The target is a sigma-70 family RNA polymerase sigma factor from Nocardioides.

Target sequence: MARASAVDRVQEVYATSYRRLVGQLTGVTGDPVEAEDAVMEAFARAVNSSRSFLAADNPEAWLRTVAVNVTRTRWRRSRFFRDVSHRLVAQQSYADLPDDRIALLAALRQLPAAQREAIALHHLADLSVHEVADAVGAPVGTVKARLARGRTALAALLAEPDTATPTERSPR

Starting minibinder sequence: PPDFESDDDPTPEARRQRKIAFNQYLINAYEEALERNPDLPPEQRAKYERIIRNYEADIRRYRA

All structures and effects on binding described here are computed predictions, not laboratory measurements.

Q: The first candidate carries I51Q, in the binder's second helix. How does it compare with the starting design?

A: It is a predicted loss. Ile51 rests against target Asp99 and Asp100, whereas glutamine only grazes these and Ala103, and binder Asn54 loses its hydrogen bond to Asp100. A flexible polar side chain seems to fit here less well than a hydrophobic one. The starting design remains the running best.

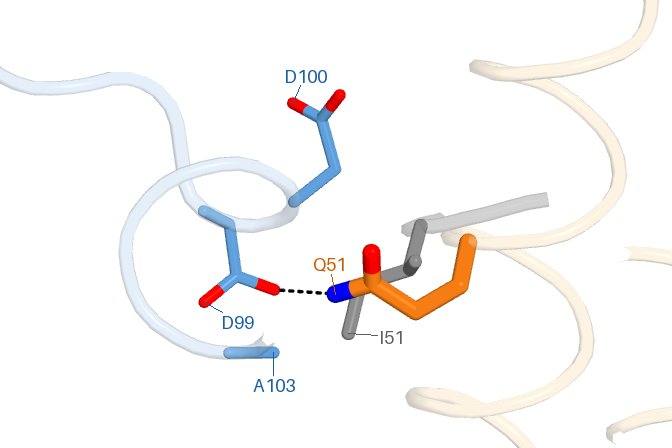
I51Q beside target Asp99, Asp100 and Ala103, with the old side chain gray, the new one orange and target residues blue. Only one of the repeated predictions is pictured each time, with dashes for its possible hydrogen bonds; only those that persist from model to model count as bonds in the text.

Q: What follows from D3L+L26F, in the binder's opening loop and first helix?

A: A large predicted loss, with no reliable placement of the binder. Binder Asp3 has no lasting target contact, while Leu26 meets target Leu154 and Leu158. The bulkier ring may crowd that hydrophobic patch, but the two substitutions cannot be separated.

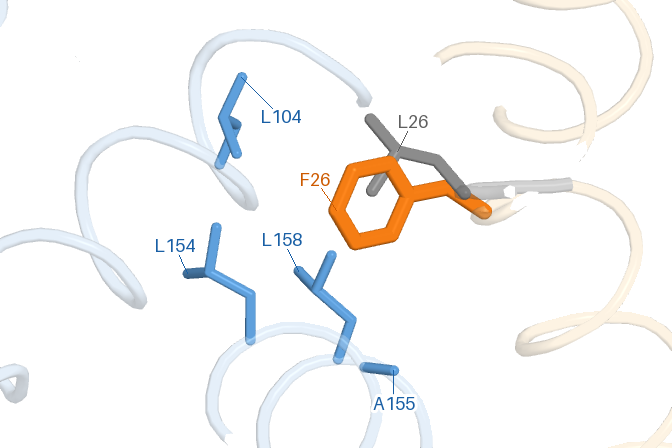
L26F with target Leu104, Leu154, Ala155 and Leu158.

Q: How does N54Y, in the second helix, fare?

A: The prediction is a loss. Tyrosine lies against target Asp99 and Asp100 but gives up asparagine's hydrogen bond to Asp100. New contacts from binder Asp7 and Asp8 to target His122 and His130, respectively, evidently do not compensate.

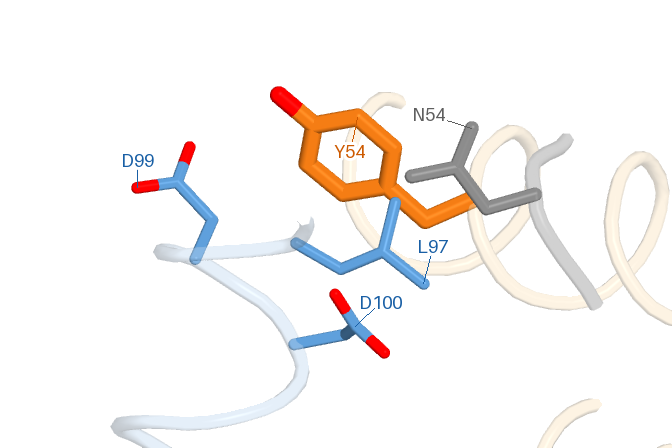
N54Y near target Leu97, Asp99 and Asp100.

Q: What does Y25W do in the first helix?

A: It brings a predicted loss. Both rings cover target Arg151 and Ala155, but only tyrosine hydrogen-bonds to the Arg151 backbone, so its hydroxyl probably matters. Binder Leu26 also leaves target Leu154, although binder Asn37 reaches target Pro161.

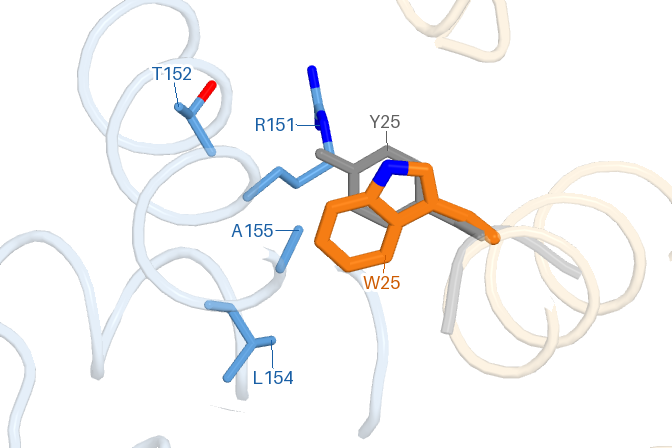
Y25W with target Arg151, Thr152, Leu154 and Ala155.

Q: What about R18H+N54H, one substitution in each helix?

A: Together they give a predicted loss. Binder Arg18 touches target His122 and holds target Asp126 through a salt bridge and a backbone hydrogen bond, all of which the shorter, mostly neutral histidine forfeits. Binder His54 keeps the hydrogen bond to target Asp100. Position 18 is thus the more visible suspect, though it is not tested alone.

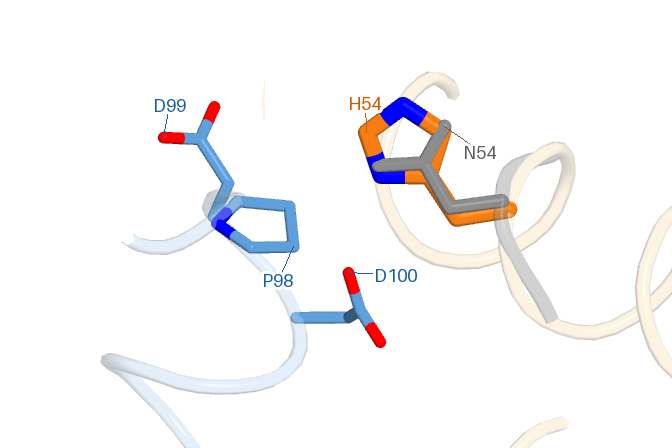
N54H beside target Pro98, Asp99 and Asp100.

Q: How does I51N compare with the running best?

A: This is a predicted loss. Asparagine stays against target Asp100 but lets go of Asp99. As with glutamine, the likely cost is replacing a hydrophobic surface with a polar amide.

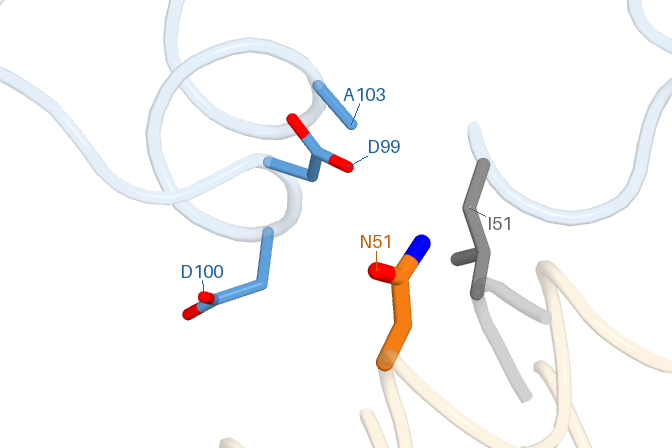
I51N with target Asp99, Asp100 and Ala103.

Q: And N54S?

A: A loss is predicted. Serine preserves both the contact and the hydrogen bond with target Asp100, so the contacts do not explain the result. That bond alone is apparently not enough to match asparagine.

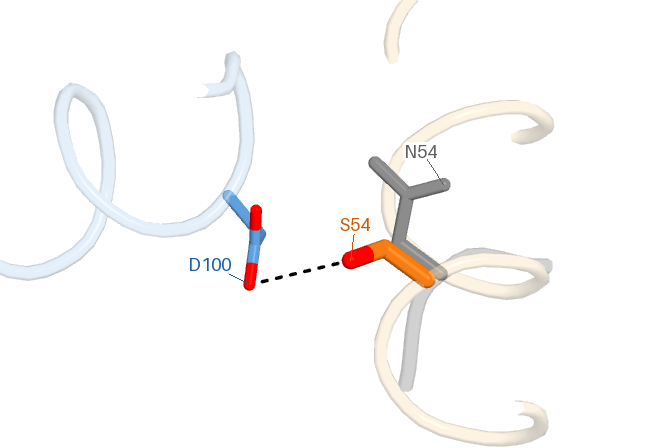
N54S beside target Asp100.

Q: What happens with F22M+A33P, both in the first helix?

A: The pair comes out as a predicted loss. Binder Phe22 sits against target His123 and Leu154; methionine keeps His123 but trades Leu154 for Arg151. Binder Pro33 touches target Ala159 as alanine does, and binder Arg15 leaves target Asp126. Removing the aromatic ring could be responsible, as could proline's tendency to disrupt helices.

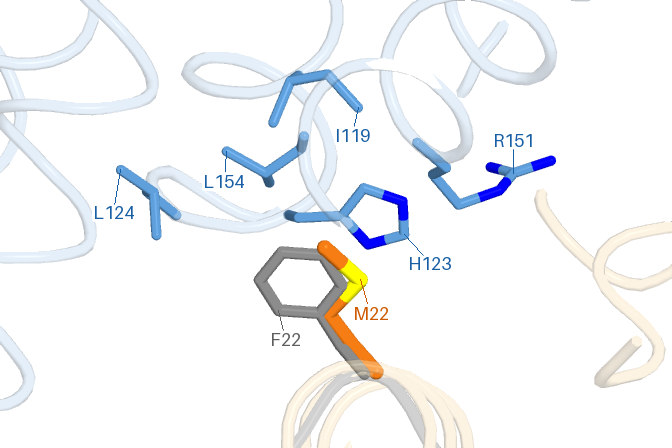
F22M among target Ile119, His123, Leu124, Arg151 and Leu154.

Q: What is the effect of F22W?

A: It yields a predicted gain. Tryptophan retains target His123 and Leu154 and also reaches Ile119, suggesting that the larger ring fills this largely hydrophobic site better. Binder Asp7 now touches target His122 and forms a salt bridge with target Arg151. Binder Asn37 meets target Pro161, while binder Leu26 loses target Leu154. F22W is carried forward in the new running best.

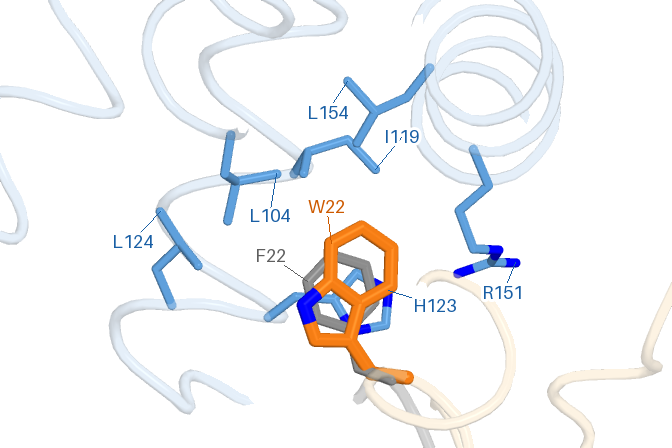
F22W among target Leu104, Ile119, His123, Leu124, Arg151 and Leu154.

Q: What does I51F do on this background?

A: Predicted binding is essentially unchanged. Phenylalanine keeps target Asp99 and Asp100 and adds Ala103, while binder Tyr25 gains a hydrogen bond to the backbone of target Thr152. The position seems to tolerate a larger hydrophobic group, but the running best stays as it is.

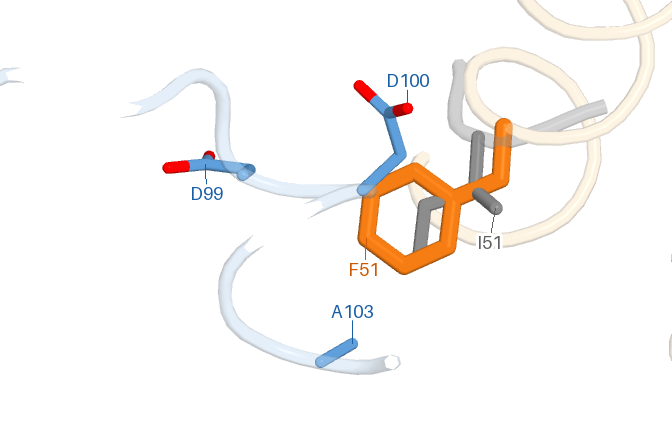
I51F with target Asp99, Asp100 and Ala103.

Q: How does E32L, in the first helix, perform?

A: The prediction is a tie. Leucine settles against target Ala159, which glutamate only brushes. Binder Asp8 reaches target His130 and binder Tyr55 hydrogen-bonds to the backbone of target Asp100, but the salt bridge from binder Lys47 to target Asp162 disappears. These changes may cancel, and the substitution is not kept.

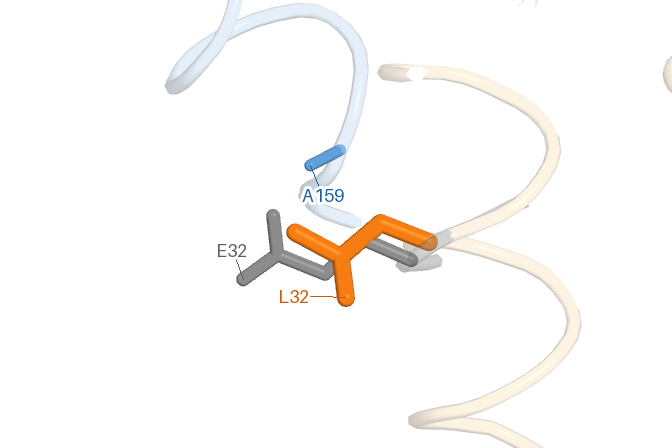
E32L beside target Ala159.

Q: What comes of F4I+Y55K, in the opening loop and second helix?

A: The predicted loss is large. In the running best, binder Phe4 lies against target His123 and Arg151, and isoleucine holds no lasting contact there. Binder Lys55 replaces tyrosine's close contact with target Asp100 with a salt bridge, while binder Asn54 loses Asp100 altogether. Either missing ring could matter, and the new charge pair does not rescue the candidate.

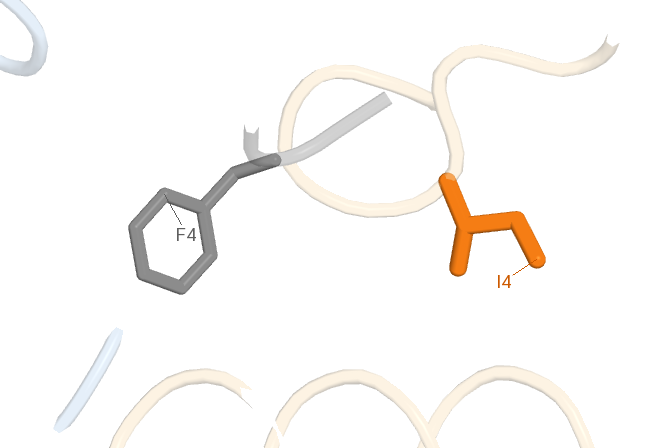
F4I, with the old binder overlaid on the new pose and no target residue near enough to draw.

Q: Does A33S alter the prediction?

A: It makes no appreciable difference. Serine keeps alanine's contact with target Ala159 and adds a hydrogen bond to its backbone. That bond may merely replace one to water, and Ala33 stays in the running best.

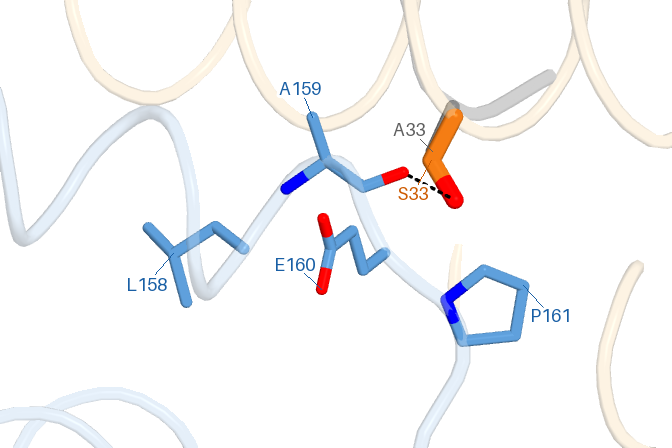
A33S near target Leu158, Ala159, Glu160 and Pro161.

Q: What is the outcome of A29K, in the first helix?

A: There is a large predicted loss. Lysine still touches target Ala155, but a long, charged side chain probably fits poorly where alanine lets the helices approach closely. Binder Asn37 loses target Pro161 and binder Arg61 comes near the like-charged target Arg20, although binder Asp8 gains a hydrogen bond to target His130.

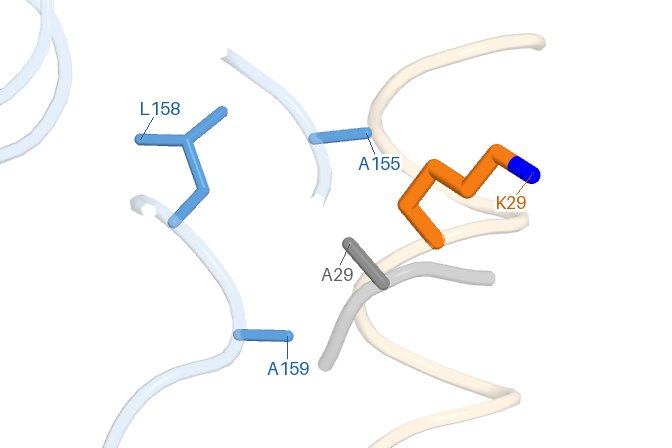
A29K with target Ala155, Leu158 and Ala159.

Q: How does W22F+E32R compare?

A: It amounts to a predicted loss. Binder Phe22 touches target His123, Arg151 and Leu154 but misses Ile119, and binder Arg32 skims target Ala155 instead of Ala159. Binder Asp7 loses its salt bridge to target Arg151, while binder Leu26 regains target Leu154 and binder Asp8 bonds to target His130. The result fits the earlier preference for tryptophan, though arginine may contribute.

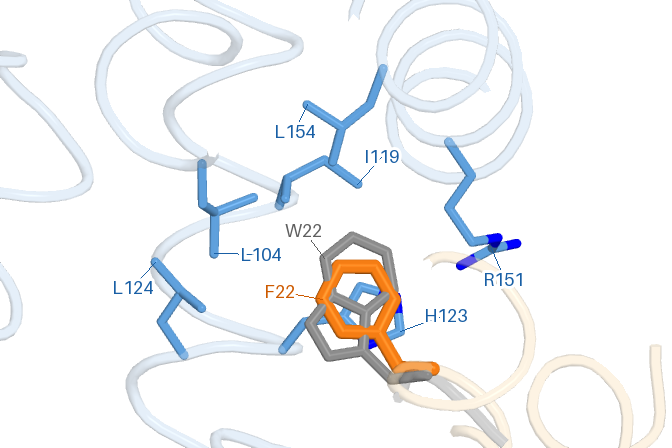
W22F among target Leu104, Ile119, His123, Leu124, Arg151 and Leu154.

Q: What does A33L+I51F produce?

A: The result is a predicted gain. Binder Leu33 extends beyond target Ala159 to the loop residues Glu160 and Pro161, and binder Phe51 again adds target Ala103. Binder Tyr25 bonds to the backbone of target Thr152, and binder Leu26 meets target Leu104. Since I51F alone changes little, leucine's longer reach is the likely source, either by itself or in cooperation with phenylalanine. Both substitutions enter the running best.

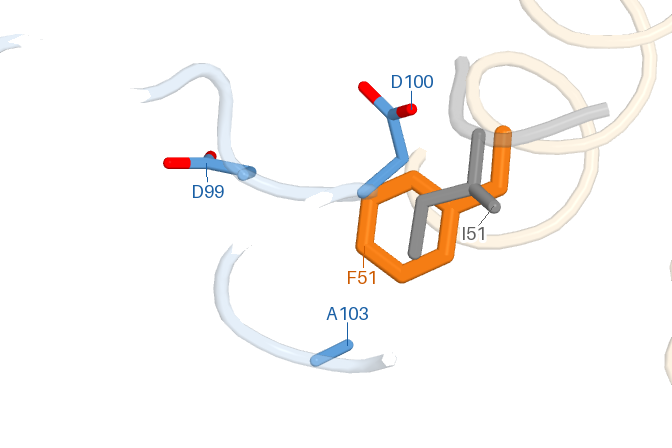
I51F against target Asp99, Asp100 and Ala103.

Q: What about D3N+N23H, in the opening loop and first helix?

A: The candidate is level with the running best in predicted binding. Neither binder position holds a lasting target contact before or after, which plausibly explains why. Neither substitution is kept.

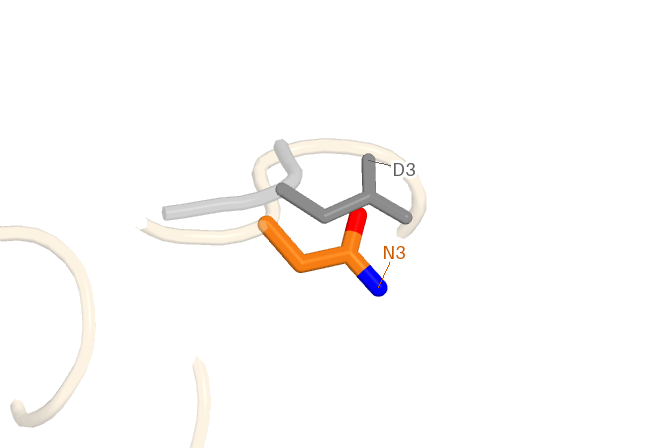
D3N, with no target residue near enough to draw.

The best design overall carries F22W+A33L+I51F. It is a predicted gain over the start, and its interface is modelled with confidence.

Final sequence: PPDFESDDDPTPEARRQRKIAWNQYLINAYEELLERNPDLPPEQRAKYERFIRNYEADIRRYRA

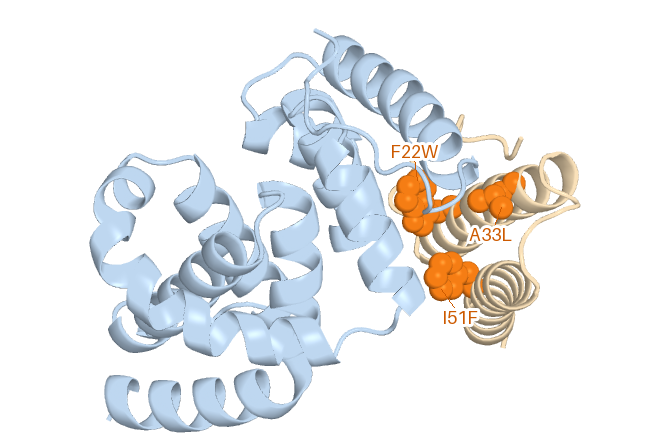
The final complex, with the target pale blue, the binder pale orange and the side chains that differ from the start as orange spheres.

Along the binder's first helix, the predictions favor hydrophobic side chains sized to the target surface. Position 22 does best with tryptophan, which spans target Ile119, His123, Arg151 and Leu154. Position 25 prefers tyrosine, which can hydrogen-bond to the target backbone at Arg151 and Thr152. Position 29 suits a small alanine against target Ala155 and Leu158, and leucine at 33, tested together with Phe51, covers target Ala159 through Pro161.

Around target Asp99 and Asp100, the predictions favor a hydrophobic isoleucine or phenylalanine at binder position 51 and asparagine at 54, despite the local negative charge. Salt bridges from binder Asp7, Asp8, Lys19, Lys47 and Arg50 to target Arg151, Lys144, Asp126, Asp162 and Asp99, respectively, also appear in the final model, though none is tested directly. Binder Phe4, Arg18, Leu26 and Tyr55 are prudent to keep, but the evidence comes only from paired substitutions.

The predictions argue against lysine at binder position 29, polar amides at 51, tryptophan at 25, and tyrosine or serine at 54. An added hydrogen bond or salt bridge is no guarantee of a predicted gain; the candidates that advance here extend hydrophobic contact where the target appears to have room.